# Reshaping a minibinder for Down syndrome cell adhesion molecule-like

We start with a minibinder of 63 residues, its strands lying alongside those of its target, a segment of Down syndrome cell adhesion molecule-like. All structures and binding outcomes here come from computed models of the complex, not from measurement.

The target: PDGPPQEVHLEPISSQSIRVTWKAPKKHLQNGIIRGYQIGYREYSTGGNFQFNIISIDTTGDSEVYTLDNLHKFTQYGLVVQACNRAGTGPSSQEIITTTLEDVPSYPPENVQAIATSPESISISWSTLSKEALNGILQGFRVIYWANLMDG

The starting design: MLEIGKWELIKAEPTKLDGKPAKELIFSNKKGDELTFYVYVFSPLSSSPVKRDNSRTEYFFPN

This is the structural model for those sequences.
């Protein structure tokens, strides 16, 4: 094809998946029967090479949908789509960006330390998590406590 | 928790509290009283209070 797929849209549907929808290239730019598509994706912040998933279609329609899964949580991805005919793969669509949804953090706060500072006080300190472990927007920390008293 | 009681940290382990990764801290004194603390990250998906049968005190520390 001499033209890219049209109307490419992204919808993050979970912390590890993105729904991709698009339409076939303009008909005069298809240069034959469209046999499939390639979806290229990459973690946008790293600027790395695209990885491509090949999608074979048994199509009579203009509109396509595909779920890209097994992605990293709360991670920005850039995606492109390319149409394929018998002669080969056409040009990429404009790269568009979305972020997979938030998830629970991967582990507790780091370097949690606790010490009794007086008979009536306990000091607790901790470090924040790395960005990769947060899986979301950090809003703060919570401390929950209770007592089990032996004789009262 | 008067001046005669001293709290000693006896456990500091990672755990999950209602699916949320948390650090569990347990203090004990010589009488065998225990104080249990959980420290966890607050985010949109972990914003719900943890619910238990016991009465609990919660503190929030904003980023």
């Amino acid at each position: 094809p001499d033209g890219p797929p049209q109307e490419v849209h992204l919808e993050p549907i979970s912390s590890q998946s993105i729904r991709v929808t698009w339409k076939a290239p303009k008909k005069h730019l298809q240069n034959g029967i469209i046999r499939g598509y390639q979806i290229g994706y990459r973690e946008y912040s790293t600027g790395g090479n695209f990885q491509f998933n090949i999608i074979s279609i048994d199509t009579t329609g203009d509109s396509e949908v595909y779920t890209l899964d097994n992605l990293h949580k709360f991670t920005q991805y850039g995606l492109v789509v390319q149409a394929c005919n018998r002669a080969g793969t056409g040009p990429s669509s404009q790269e568009i960006i979305t972020t997979t949804l938030e998830d629970v953090p991967s582990y507790p706060p780091e370097n949690v330390q606790a010490i009794a500072t007086s008979p009536e006080s306990i000091s607790i300190s901790w470090s924040t998590l790395s960005k990769e472990a947060l899986n979301g927007i950090l809003q703060g920390f919570r401390v929950i406590y209770w007592a089990n008293l032996m004789d009262g | 928790m008067l001046e005669i009681g001293k709290w000693e940290l006896i456990k500091a382990e990672p755990t999950k509290l209602d699916g949320k990764p948390a650090k569990e801290l347990i203090f004990s004194n010589k009488k065998g009283d225990e104080l249990t603390f959980y420290v966890y990250v607050f985010s949109p998906l972990s914003s719900s209070p943890v619910k238990r049968d016991n009465s609990r005190t919660e503190y929030f520390f904003p980023n």

Residues numbered up to 63 are the binder's, and those above 100 are the target's. Binder strands 3 and 4 make backbone hydrogen bonds along the stretch from Q139 to N148, while strand 2 rests against P108, V112, A114 and I122. Each step modifies the best design so far, which we call the template.

## L25→K, T36→S, Y38→K

This step is expected to reduce affinity. In the template, L25 sits on V112, while T36 and Y38 lean on W146. The variant cannot be placed reliably, so we can only suspect that charged lysines suit these nonpolar contacts poorly.

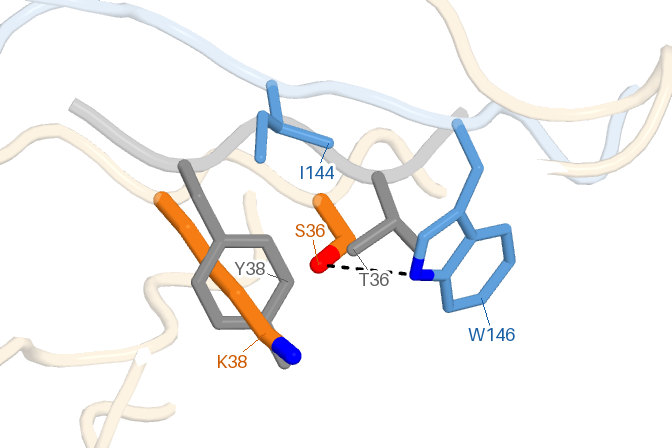
T36→S and Y38→K near I144 and W146, with old side chains gray, new ones orange and target residues blue. The close-ups each come from a single predicted structure, whose polar contacts are dashed; the discussion ignores those that don't recur across predictions.

## L25→M, V39→D, L45→R

Here the predicted loss is large. L25 normally meets V112, V39 nestles against W126 and V143, and loop residue L45 touches E102 and D103. No dependable complex emerges, but burying aspartate's charge at position 39 is a likely cost.

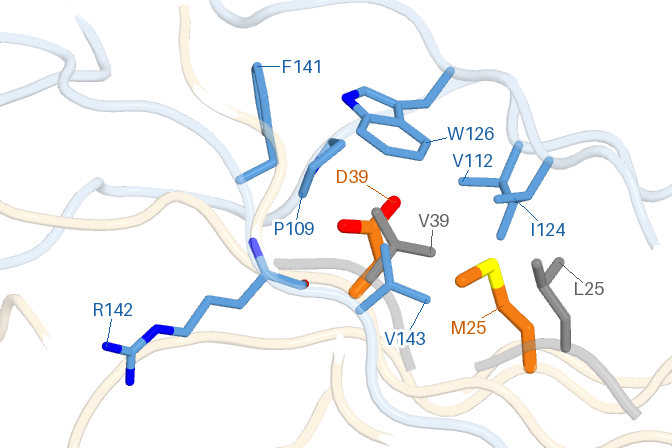
V39→D and L25→M among target residues including V112, W126 and V143.

## L17→I, A22→E, F27→S

The variant scores below the template. L17 and A22 only graze the target, whereas F27 covers A114 and I122 from strand 2. The new arrangement is uncertain, though a small polar serine probably cannot replace that ring.

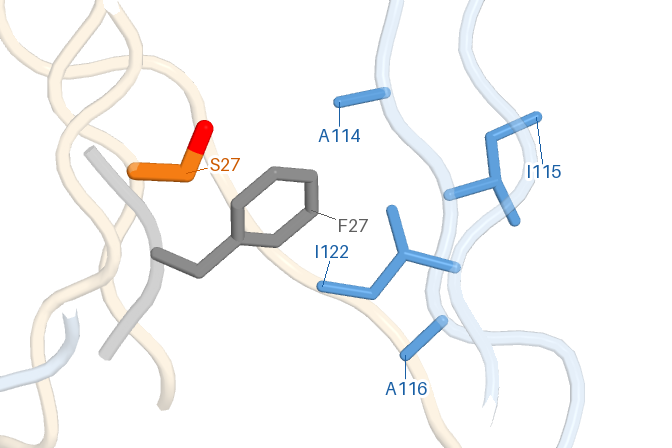
F27→S beside A114, I115, A116 and I122.

## F42→L, S55→A, T57→I

The modelled interface improves, and this becomes our template. At the end of strand 3, L42 keeps phenylalanine's contacts from Q139 to R142, while A55 settles more firmly on W146.

Strand 4 appears to slide by one residue. R56 takes over the backbone bond to Y145 from position 57, and I57 lies against R142 and I144. We cannot credit any single substitution.

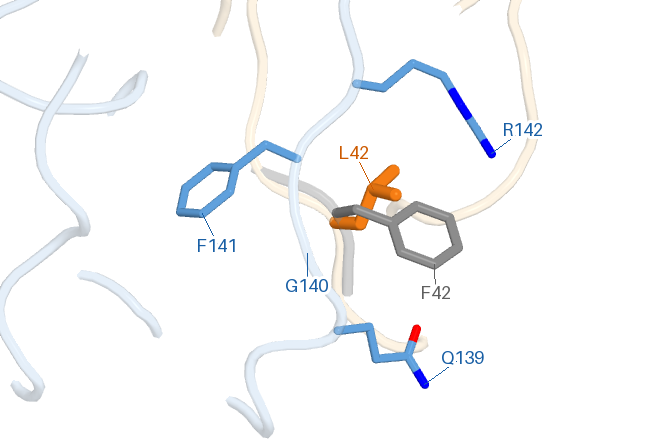
F42→L against Q139, G140, F141 and R142.

## E34→Q, S46→N, E58→M

Predicted affinity is about the same, so the template stays. Q34 and M58 preserve the backbone bonds to N148 and V143, which do not seem to need glutamate. N46 gains packing against P105, and M58 against V143 and Y145, without a net benefit.

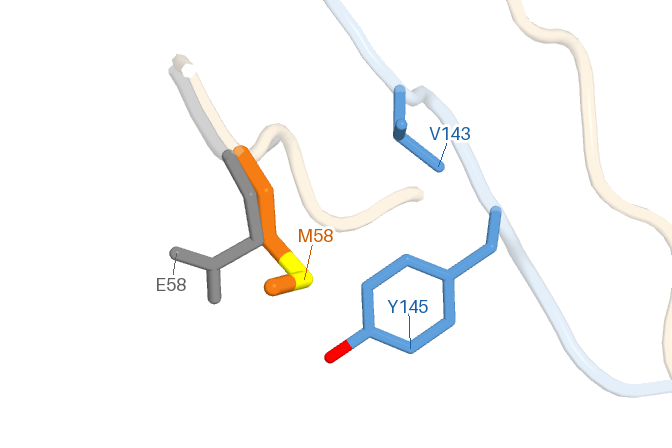
E58→M next to V143 and Y145.

## L9→R, P44→K, S47→F, A55→R

This is a poorer predicted binder. K44 loosens proline's hold on E102 and Q139, F47 loses a backbone hydrogen bond to R142, and R55 only brushes W146. Position 9 remains peripheral. The binder's loops may seat better with compact side chains at these sites.

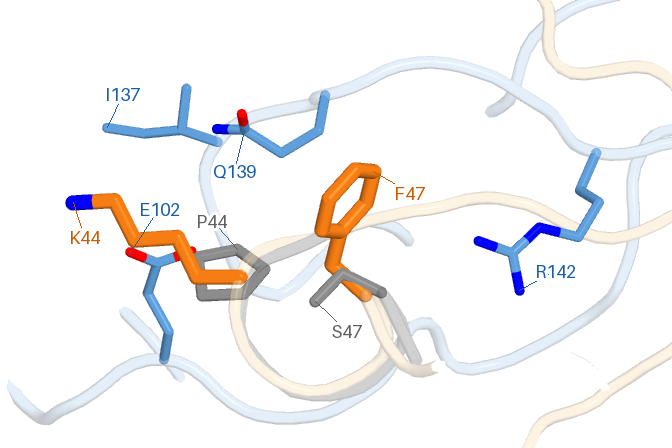
P44→K and S47→F with E102, I137, Q139 and R142.

## Y38→I, V39→W, L42→H, P44→Y

The modelled interface deteriorates sharply. I38 retains tyrosine's contacts, H42 adds a hydrogen bond to R142 but leaves F141, and Y44 hardly reaches E102 and Q139. W39 extends to P109, V112 and I124, while strand 2 loses contacts with Y107, P108 and V112. Perhaps the large indole crowds that strand away.

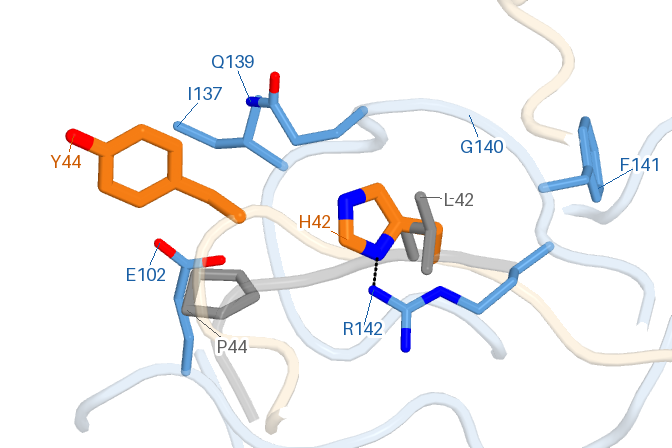
L42→H and P44→Y near E102, I137 and Q139 through R142.

## G32→F, Y38→I, S47→D

We see a large predicted loss. In the template, G32 skims M150, Y38 rests on W146, and the backbone of S47 bonds to R142. With no trustworthy placement for the variant, contacts cannot tell us why it suffers.

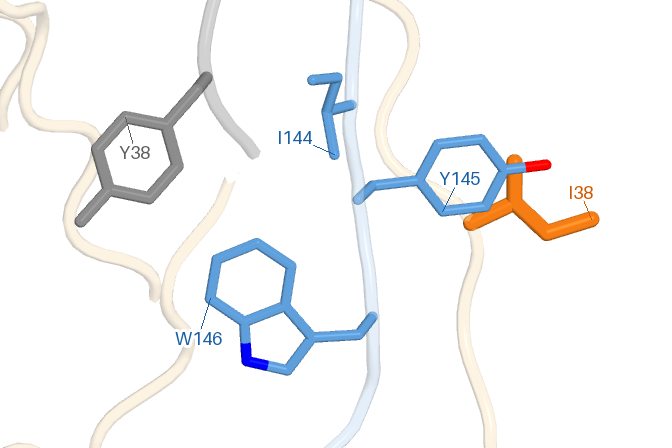
Y38→I laid onto the template's pose, with I144, Y145 and W146.

## A12→K, K23→V, L42→V, S43→T

These substitutions are expected to enhance affinity, and we carry all four forward. K12 hydrogen-bonds to the backbone of V112, where alanine had no stable contact. V23 adds P108 to its contact with V112, and T43 turns glancing touches on P105 and I137 into packing. V42 keeps both backbone bonds. Short, branched side chains plausibly fit these nonpolar patches well.

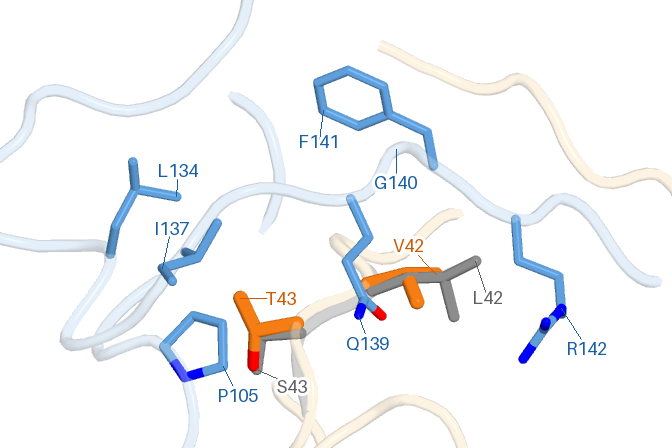
L42→V and S43→T with P105, L134, I137 and Q139 through R142.

## G19→N, D33→A, F37→M, F60→A

The result scores below the template. A33 loses aspartate's hydrogen bond to the M150 backbone, and M37 gives up the ring's contacts with I122 and I124. Either could account for the decline. Position 60 shifts from Q139 and G140 toward W126 and F141, and position 19 loses a faint touch on V104.

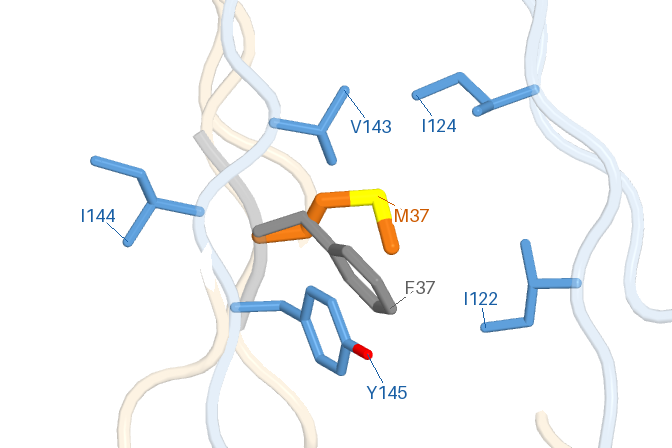
F37→M with I122, I124 and V143 through Y145.

## V41→A, S48→K, Y59→F

The prediction hardly moves, and we keep the template. A41 retains F141 but no longer reaches P105, P109 or L129, a loss that is surprisingly well tolerated here. K48 stays at the fringe of R142, and F59 leaves Y145 while keeping its backbone bond to V143.

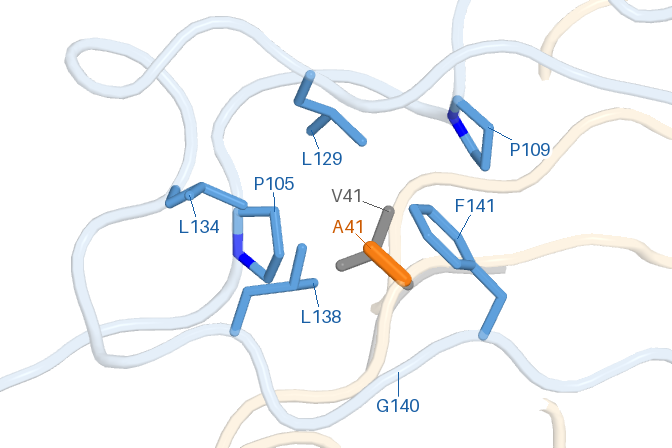
V41→A among target residues including P105, P109, L129 and F141.

## F27→M, E34→D, Y38→V

This is a far poorer predicted binder, with no reliable docking arrangement. The template's F27 spans A114, I115, A116 and I122, E34 pairs with N148, and Y38 covers I144 and W146. Flexible methionine may be an inadequate stand-in for the flat ring, and aspartate generally suits strands less well than glutamate.

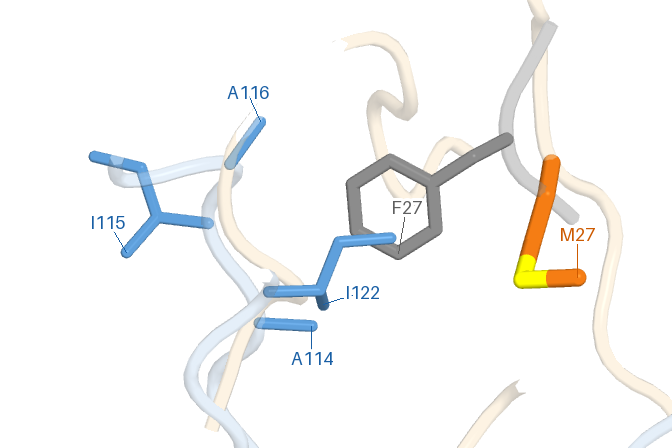
F27→M overlaid on the template's pose, beside A114 through A116 and I122.

## L25→Q, F27→D, V41→L

Affinity is expected to fall steeply. L25 and F27 together cover a hydrophobic patch that includes V112, A114, I122 and I124, while V41 sits by P109 and L129. The variant's position is unresolved, but an amide and a carboxylate would probably be costly to bury on that patch.

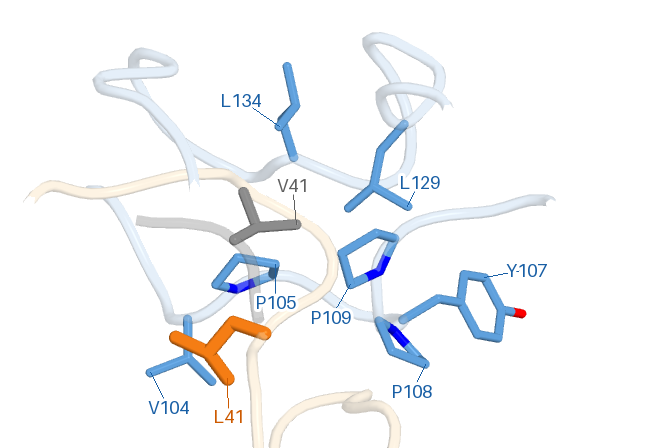
V41→L placed on the template's pose, near P105, P109, L129 and L134.

## P21→L, A22→T, Y38→N

This step brings a predicted gain and becomes the template. L21 keeps proline's contacts with S106, Y107 and P108, and T22 stays marginal. Leucine may simply suit strand 2 better. N38 holds the backbone bond to I144 but sheds tyrosine's packing, while L17 now meets W146, so the smaller residue may make room for a neighbour.

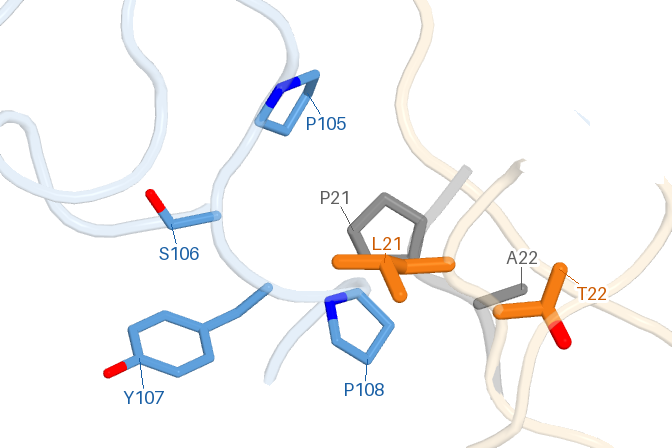
P21→L and A22→T alongside P105 through P108.

## I4→K, T22→V, N54→G, R56→K

The modelled interface deteriorates. On strand 4, R56 both hydrogen-bonds to Y145 and lies against it; K56 moves to I144, and I57 inherits the backbone bond. G54 loses a light touch on W146, and V22 remains marginal. New contacts from K4 to P119 and E120 apparently do not compensate.

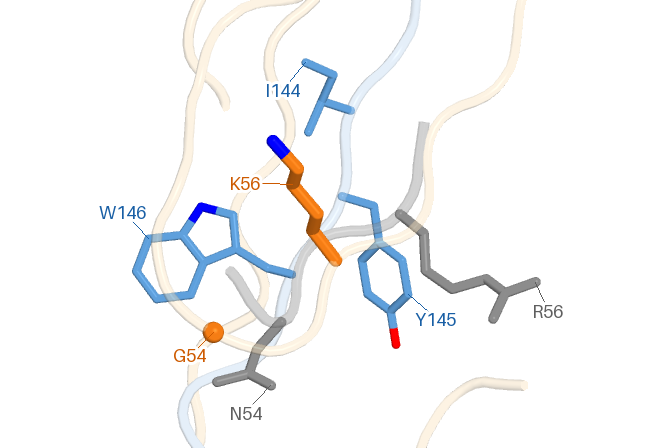
R56→K and N54→G near I144, Y145 and W146.

## V23→K, N38→Y, R56→K

Together these are expected to reduce affinity. K23 loses valine's contact with V112. Y38 regains W146 as L17 loses it, which supports the idea that they compete. K56 stays on Y145 this time, but lacks arginine's additional hydrogen bond.

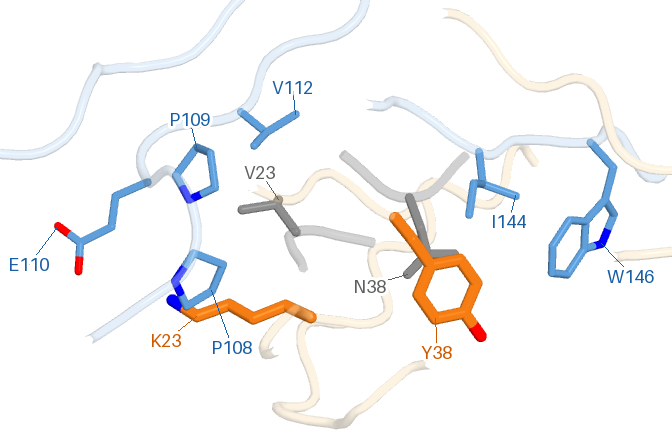
N38→Y and V23→K with target residues including P108, V112, I144 and W146.

## F37→M, V42→L, P49→Y, P62→I

This variant scores below the template. L42 matches valine's contacts, and in the loops Y49 adds I144 and I62 adds G140. M37, however, keeps only Y145, losing I122, I124 and V143. Both trials of methionine here thin the packing, which suggests that the ring matters.

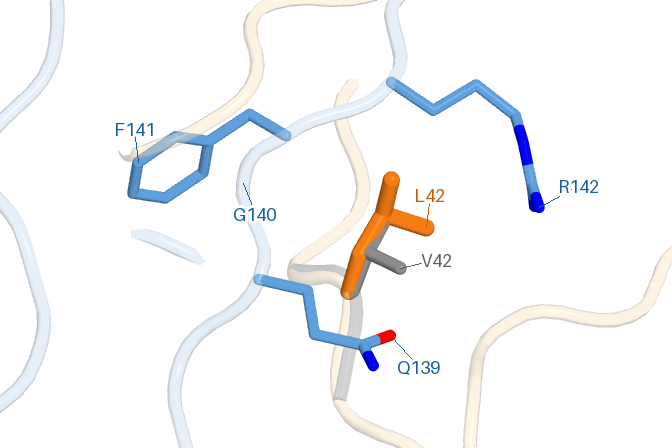
V42→L beside Q139 through R142.

## I4→M, L25→P, S48→M, E58→M

The predicted loss is severe. M4 gains packing around P119, M48 on R142, and M58 on V143 and Y145. But P25 abandons V112, A114 and I124, and both K12 and V23 let go of V112. Proline has no backbone NH and probably disrupts the middle of strand 2.

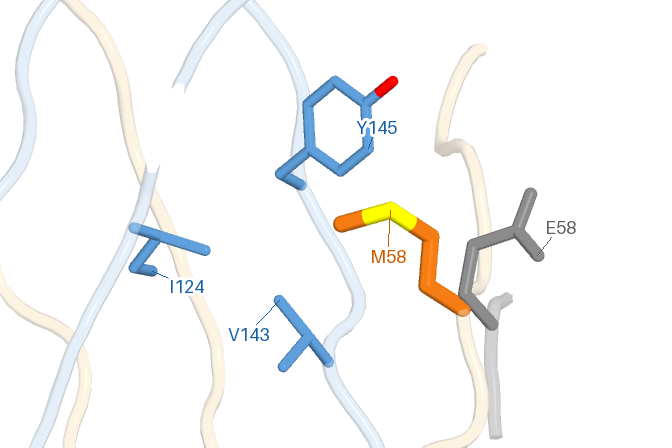
E58→M with I124, V143 and Y145.

## L21→P, T22→V, V41→I

We get a poorer predicted binder, although P21 adds P105, I41 adds P108 and L134, and V22 still only grazes P108. Those contacts do not explain the result. Elsewhere, V39 loses P109, and L17 and R52 lose W146, hinting at a wider shift.

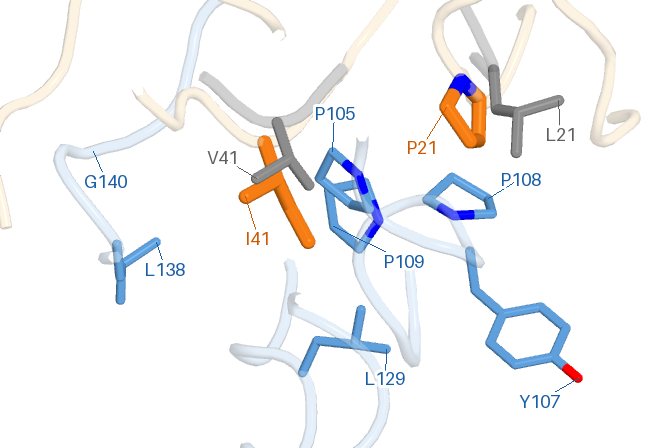
V41→I and L21→P among target residues including P105, P108, P109 and L129.

## The resulting design

The best design combines A12→K, P21→L, A22→T, K23→V, Y38→N, F42→V (by way of leucine), S43→T, S55→A and T57→I. It scores far above the start, and its interface is predicted with confidence.

Its sequence: MLEIGKWELIKKEPTKLDGKLTVELIFSNKKGDELTFNVYVVTPLSSSPVKRDNARIEYFFPN

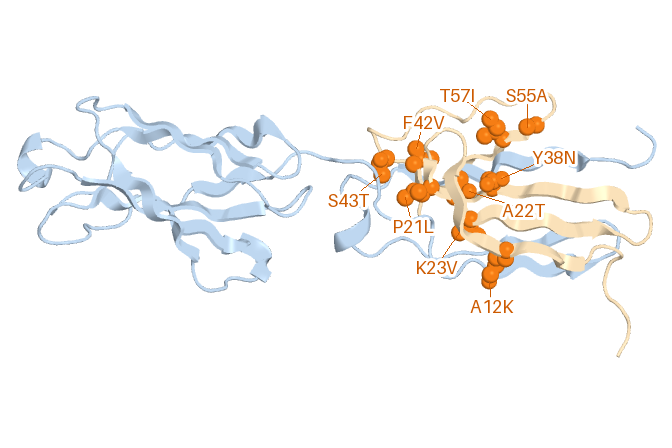
The whole final complex, with the target pale blue, the binder pale orange and side chains that differ from the start as orange spheres.

## What this target wants

The predictions favor a binder whose strands 3 and 4 pair with the target's backbone between Q139 and N148, supported by hydrophobic side chains. L25 and F27 cover the patch around A114, F37 reaches I122, I124 and Y145, and V39 fits against W126 and V143. Because substitutions always come in groups, each individual preference is an inference.

Around that core, the models favor leucine at 21, compact branched residues at 23, 42 and 43, asparagine at 38, and hydrogen-bond donors at K12 and R56. Position 41 tolerates alanine, with no sign that going larger than valine helps.

They argue against polar residues or proline at 25, removing the rings at 27 and 37, charge or great bulk at 39, and larger replacements for loop residues P44 and S47. Extra contacts at the edges are not expected to pay for lost packing in the core.